The target was a PH domain-containing protein from Cellulomonadaceae.

Target sequence: MTARTVSELVLADEAGVWAIRAASETVFFVDLEARFLLRQAGPTSSRGPGDERWVPLMSVSGLFAGDSGVIRVGDRHAYLFDWNRAGAEFGFWVQRLVTAIDYVEAEELATLPALPQGDPL

Starting minibinder sequence: GEIEVSSEDKGEYYEIRVNVGGKEIVVRVYKNISDREALVDAQAYFLQKLPARVSDKDLAQEAARQFSERLNEVLR

A model of the two together, with the target as the first chain:
């Protein structure tokens, strides 16, 4: 069992880091233990100041389902996040239609930026 | 409380008003587009306006939740 995929990710019930893939090359990663969000912009996407670094995840909402705390293939999601900077407010990102939700194995995890707490013991 | 949400059918669109600590966000939800388009457009518009009116992160989360709830009610 080398790959784990789900069609529905209940954030409170799962552990680990998950890749939320959509109809674009931009990928959102969520760390369910640390409650962190990483937006990895695709080659054709505009990059913003919050991209490519982990930020605290405040909430995730299903735009079609109308609930929170669940990410689903076939929905779109709004991610509220903390800029985690002095004087900073919160921000949001709206992801395109989700096509896959994949568990991030150790090999791929090592390719991502380090979490702010450092070593992922 | 600190968050008040109301809605009204204006004919061509639903109007949803969210008052958060005396600051108001007004969203028009047009009926001449698909429900999925309306859900995305209205929520994105609301979220775009929210940081300028609400600095309390917990209050902002709750306002967004209550807006989404009302939006789904008007669209069924």
């Amino acid at each position: 069992m080398t790959a784990r995929t789900v069609s529905e990710l209940v954030l409170a019930d799962e552990a680990g880091v998950w890749a939320i893939r959509a109809a674009s090359e931009t990928v959102f990663f969520v760390d369910l233990e640390a409650r962190f969000l990483l937006r990895q912009a695709g080659p054709t996407s505009s990059r913003g100041p919050g991209d490519e670094r982990w930020v605290p995840l405040m909430s995730v909402s299903g735009l079609f389902a109308g609930d929170s705390g669940v990410i689903r293939v076939g929905d779109r999601h709004a991610y509220l996040f903390d800029w985690n900077r002095a004087g900073a407010e919160f921000g949001f990102w709206v992801q395109r239609l989700v096509t896959a939700i994949d568990y991030v194995e150790a090999e791929e995890l090592a390719t991502l930026p380090a979490l702010p707490q450092g070593d992922p013991l | 409380g600190e968050i008040e949400v109301s809605s009204e059918d204006k004919g061509e669109y639903y109007e949803i008003r969210v008052n958060v600590g005396g600051k108001e966000i007004v969203v028009r939800v047009y009926k001449n587009i698909s429900d999925r388009e309306a859900l995305v457009d209205a929520q994105a518009y609301f979220l775009q306006k929210l940081p300028a009116r609400v600095s309390d992160k917990d209050l902002a989360q709750e306002a967004a939740r209550q807006f989404s709830e009302r939006l789904n009610e008007v669209l069924r």

Every structure and every change in binding described here was computed, not measured.

## Round 1: A60M/Q61F

A60M/Q61F, compared with the starting design, was predicted to reduce affinity sharply. On the binder's second helix, Ala60 had rested against target Phe90, while Gln61 hydrogen-bonded to the backbone of target Met58. The variant could not be placed reliably on the target. Phenylalanine cannot make that bond, and methionine may have crowded Phe90, but the two effects were not separated. The start remained the running best.

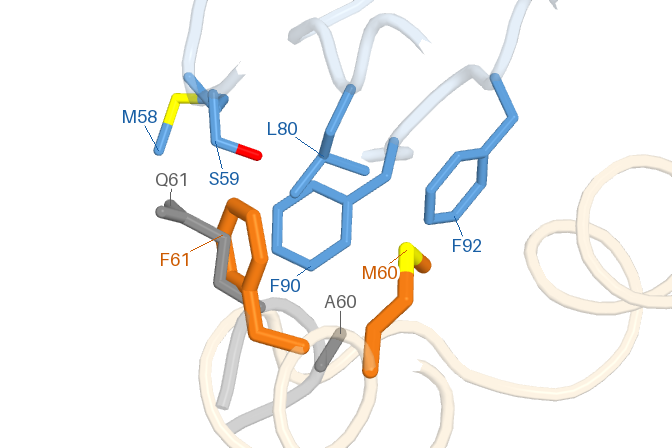
A60M/Q61F near target Met58 and Phe90, with old side chains gray, new ones orange and target residues blue. The close-ups each come from a single predicted structure, whose polar contacts are dashed; the text goes by what most predictions agree on, which may be fewer bonds.

## Round 2: Q43R

Q43R, applied to the same binder, yielded a much looser binder in the prediction. Gln43, on the binder's first helix, had lain against target Leu63 and hydrogen-bonded to its backbone. With arginine, no convincing complex formed. Arginine can donate hydrogen bonds too, so its extra length or charge was probably the difficulty. The binder kept Gln43.

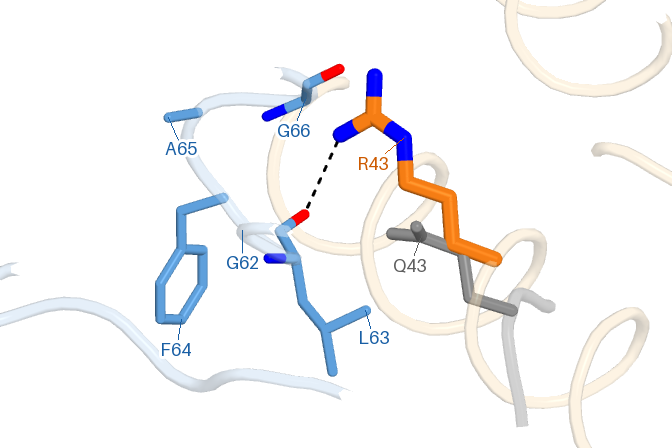
Q43R beside target Gly62, Leu63 and Phe64.

## Round 3: L39F/V54A

Against the running best, L39F/V54A was predicted to leave a far poorer binder. Binder Leu39, on the first helix, had leaned on target Phe64, and binder Val54, in a loop, had only grazed target Phe90. The variant had no dependable binding mode and was dropped. A rigid ring may have fitted badly beside Phe64, or trimming the valine may have loosened the binder's own fold.

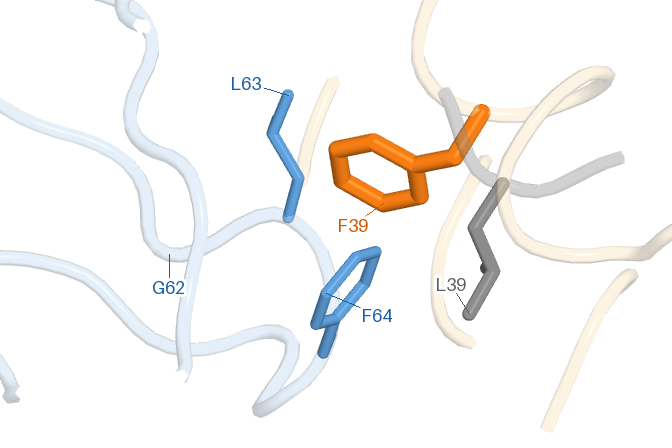
L39F beside target Leu63 and Phe64.

## Round 4: Q43L/Q48W

Q43L/Q48W was computed to be strongly unfavorable for binding. Leucine removed the amide through which binder Gln43 bonded to the backbone of target Leu63, and tryptophan put a bulky ring where binder Gln48 had met target Phe92. No clear interface remained, and neither substitution was kept. A need for glutamine at binder position 43 would fit round 2, although the tryptophan could also have contributed.

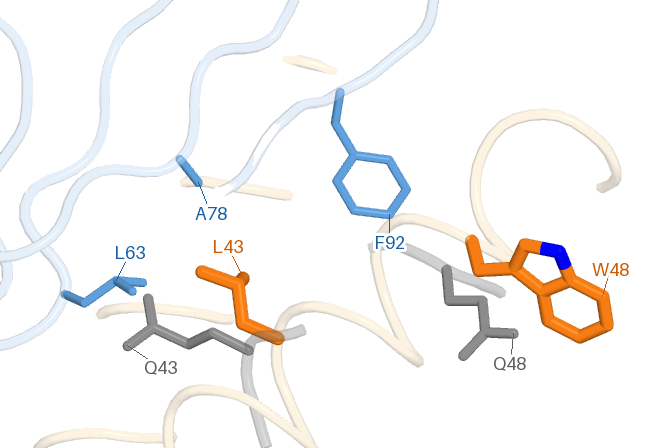
Q43L/Q48W with target Leu63, Ala78 and Phe92.

## Round 5: Q48F/Q61V

Q48F/Q61V was expected to weaken binding greatly. The binder's glutamines had contacted target Phe92 and Met58, respectively, and without them its placement became uncertain. Phenylalanine could in principle stack on Phe92, but valine has no polar side chain to offer the Met58 backbone. That lost bond was a plausible cause, though not an isolated one. The running best stood.

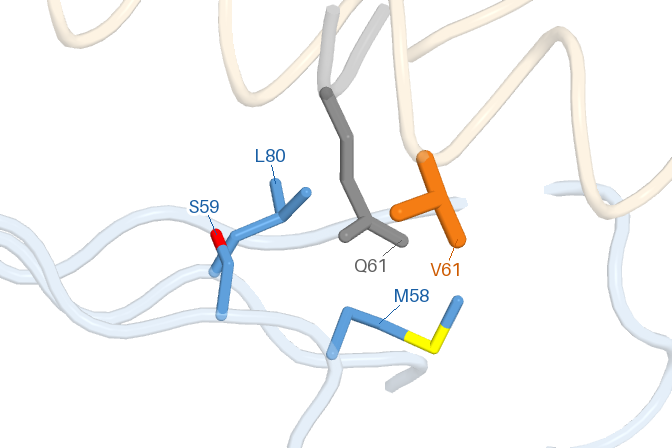
Q61V near target Met58, Ser59 and Leu80.

## Round 6: R28K/P51Q

R28K/P51Q, compared with the running best, was predicted to enhance affinity greatly. On the binder's first helix, Pro51 had simply rested against target Phe90. Gln51 kept that contact, reached target Phe92 and hydrogen-bonded to the Phe90 backbone. Elsewhere, binder Glu37 gained a salt bridge with target Arg76, and binder Gln61 gained contact with target Ser59.

Position 28, on the binder's third strand, made no lasting target contact as arginine or lysine, so P51Q was the likelier contributor, though it was not tested alone. An amide suits the exposed backbone of a strand, and removing proline may also have steadied the helix. Both substitutions were carried forward.

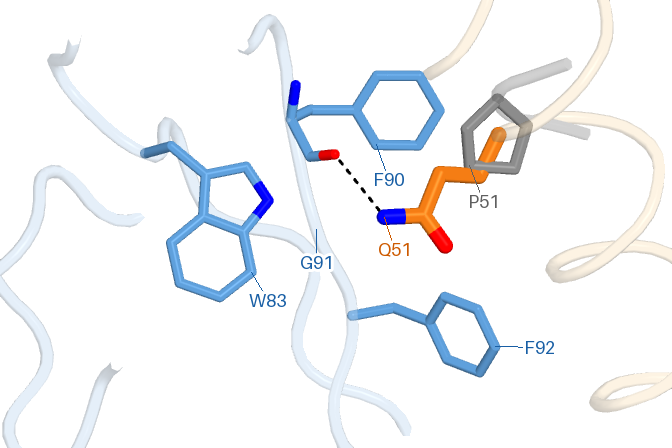
P51Q with target Trp83, Phe90 and Phe92.

## Round 7: L47W/Q61F

L47W/Q61F, applied to the new running best, yielded a far looser modelled binder. Leu47, on the binder's first helix, had nestled against target Leu80 and Phe92, and binder Gln61 against target Met58 and Ser59. The variant found no settled position and was discarded. Tryptophan may have been too large for that hydrophobic patch, while phenylalanine again gave up the bond to the Met58 backbone.

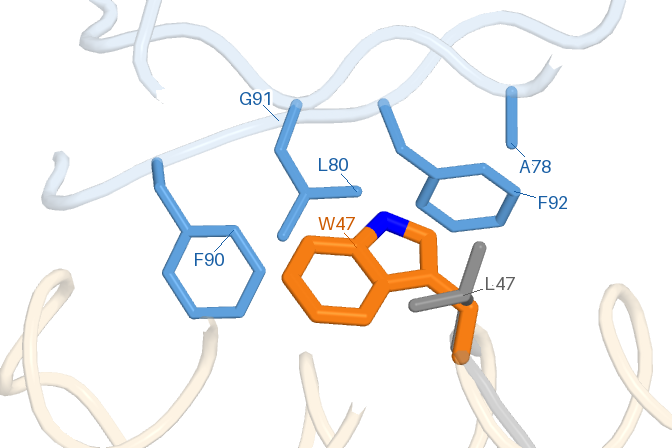
L47W, overlaid on the earlier design's pose, near target Leu80, Phe90 and Phe92.

## Round 8: R65Q/N72W

Against the running best, R65Q/N72W was predicted to make a much poorer binder. On the binder's second helix, Arg65 had made no persistent target contact, and Asn72 had only brushed the target loop of Phe64, Ala65 and Gly66. Such light contacts did not explain why the variant lacked a credible complex, although tryptophan may have been too bulky beside the loop. Neither substitution was retained.

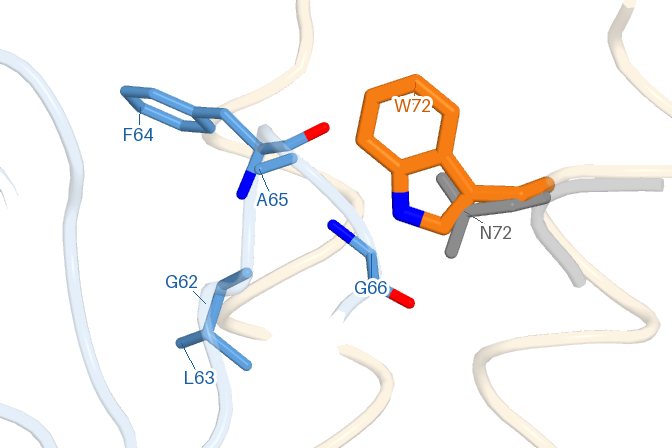
N72W, overlaid on the earlier design's pose, beside target Phe64, Ala65 and Gly66.

## Round 9: L39M

L39M was computed to be unfavorable for binding. In the running best, binder Leu39 only skimmed target Leu63 and Phe64. Methionine made fuller contact with Phe64, but the hydrogen bond from binder Gln43 to the Leu63 backbone disappeared. The added packing apparently did not make up for that bond, and the leucine stayed.

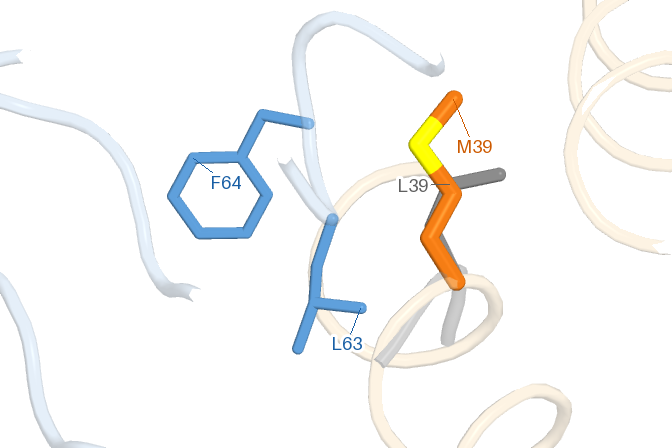
L39M next to target Leu63 and Phe64.

## Round 10: L50K/Q51M

L50K/Q51M was expected to weaken binding severely. Binder Leu50 and Gln51 had both lain against target Phe90, and the variant could not be positioned with any certainty. Lysine brought a charge to a hydrophobic contact, and methionine, though close to glutamine in size, could not replace its bond to the Phe90 backbone. Either could have accounted for the loss, and both were set aside.

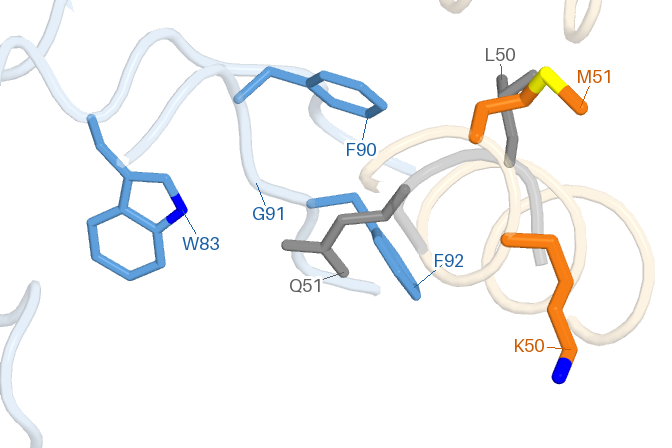
L50K/Q51M, overlaid on the earlier design's pose, near target Trp83, Phe90 and Phe92.

## Round 11: R36F/Q61D

R36F/Q61D, compared with the running best, was predicted to reduce affinity steeply. Arg36, on the binder's first helix, had lain against target Phe64, while binder Gln61 held the backbone of target Met58. No reliable complex emerged, so the pair was dropped. Aspartate is shorter than glutamine and lacks its hydrogen-bond donor, which may explain the result, but the loss of the arginine could not be ruled out.

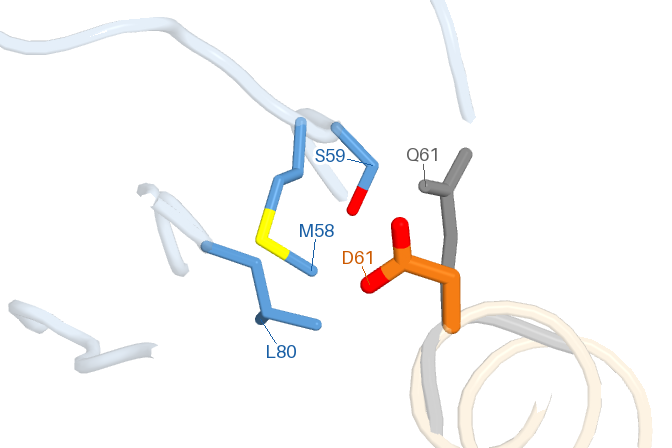
Q61D, overlaid on the earlier design's pose, near target Met58 and Ser59.

## Round 12: R36I/V40M

R36I/V40M, applied to the running best, yielded a much looser predicted binder. Binder Val40 had fitted against target Leu63, Phe64 and Arg76, a helical turn from binder Arg36. The variant had no well-defined interface and was not kept. Methionine may have overfilled the valine's space, and isoleucine may not have reached across Phe64 as arginine did.

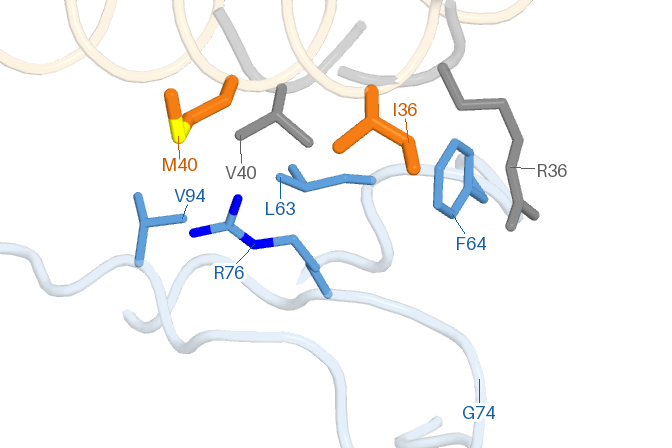
R36I/V40M with target Leu63, Phe64 and Arg76.

## Round 13: L47K

Against the running best, L47K was predicted to leave a far poorer binder. Binder Leu47 had covered target Leu80 and Phe92, and this substitution alone left the binding mode unresolved. The likely reason was the cost of burying a charged amine against hydrophobic side chains. Leucine was retained.

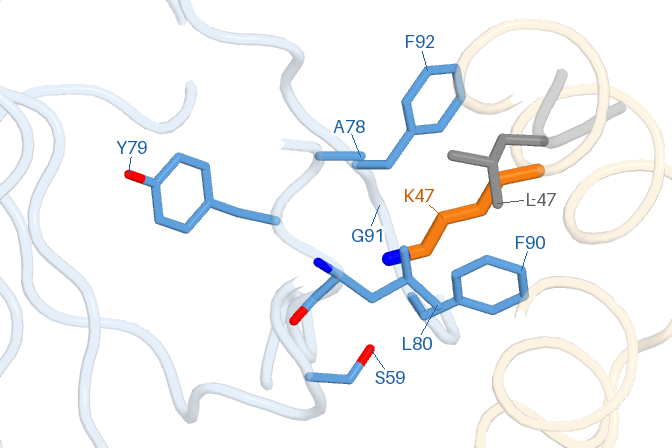
L47K, overlaid on the earlier design's pose, near target Ala78, Leu80 and Phe92.

## Round 14: L39I/L47A

L39I/L47A was modelled as highly unfavorable for binding. Alanine at binder position 47 was probably too short to reach target Leu80 and Phe92 as leucine had. Binder Leu39 had touched the target only lightly, though a beta-branched isoleucine there could have strained the helix. The variant gave no trustworthy complex, and the running best was unchanged.

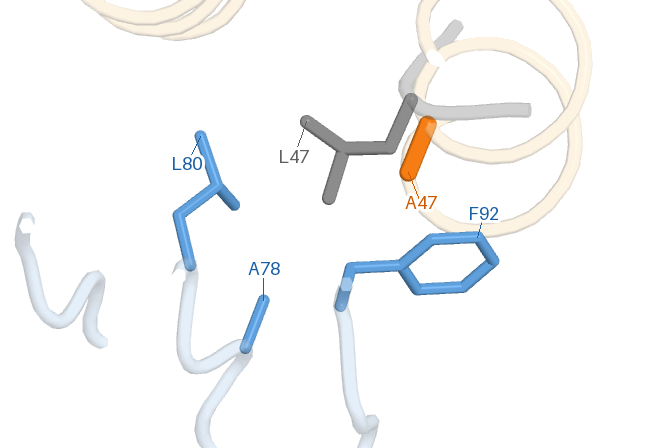
L47A facing target Ala78, Leu80 and Phe92.

## Round 15: L47Q/R65W

L47Q/R65W was expected to weaken binding drastically. Glutamine put a polar amide where binder Leu47 had met target Leu80 and Phe92, whereas binder Arg65 had no stable target contact to lose. The variant could not be docked convincingly and was discarded. A need for leucine would fit every variant at position 47, but R65W was not separately tested.

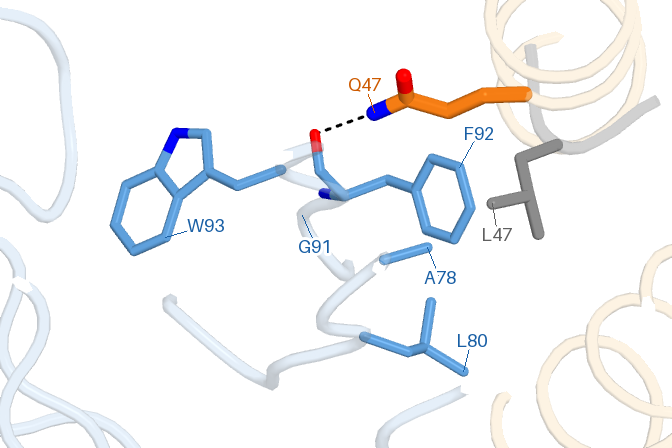
L47Q near target Ala78, Leu80 and Phe92.

## Round 16: N72H

N72H, compared with the running best, was predicted to enhance affinity. Binder Asn72 had scarcely reached the target loop, but His72 hydrogen-bonded to the backbone of target Leu63, Phe64 and Gly66 and settled against Gly66. Histidine reaches a little farther and can both donate and accept hydrogen bonds, which probably suited backbone left accessible around a glycine. The substitution was kept.

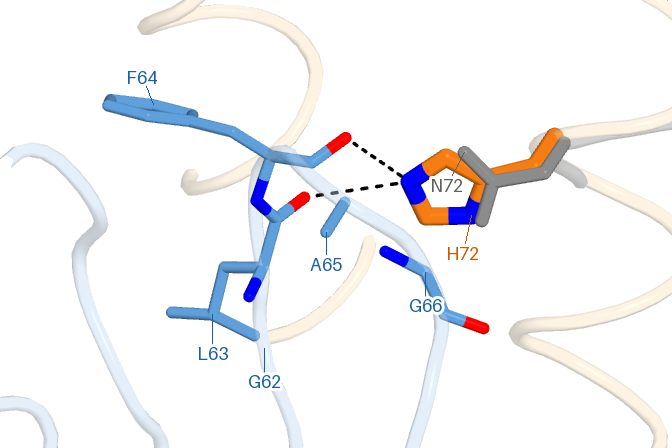
N72H beside target Leu63, Phe64, Ala65 and Gly66.

## The best design and what the target wants

The best design overall was R28K/P51Q/N72H, predicted to bind far better than the start through a confidently modelled interface.

Final sequence: GEIEVSSEDKGEYYEIRVNVGGKEIVVKVYKNISDREALVDAQAYFLQKLQARVSDKDLAQEAARQFSERLHEVLR

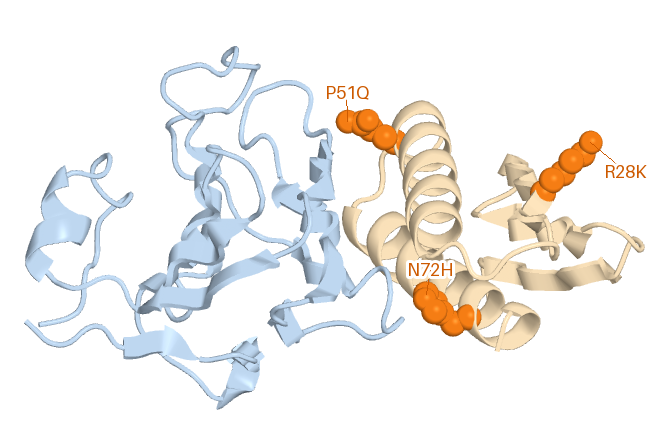
The final complex, with the target pale blue, the binder pale orange and the R28K/P51Q/N72H side chains as orange spheres.

The predictions favored a pair of helices that combined hydrophobic packing with hydrogen bonds to the target's backbone. Neutral polar side chains supplied those bonds: binder Gln43 to target Leu63, binder Gln51 to target Phe90, binder Gln61 to target Met58, and binder His72 to the target loop from Leu63 to Gly66.

For packing, the favored binder used small to medium aliphatic residues, with Val40 against target Leu63 and Phe64, Leu47 against target Leu80 and Phe92, and Leu50 and Ala60 against target Phe90. Binder Arg36 and Gln48 added cover for target Phe64 and Phe92, while binder Glu37 and Lys57 formed salt bridges with target Arg76 and Asp82, respectively.

Single substitutions argued against arginine at binder position 43, lysine at 47 and, less strongly, methionine at 39. Paired substitutions, with less certain attribution, argued against replacing the backbone-bonding glutamines, making position 47 smaller, larger or polar, or introducing phenylalanine or tryptophan, even against so aromatic a target surface.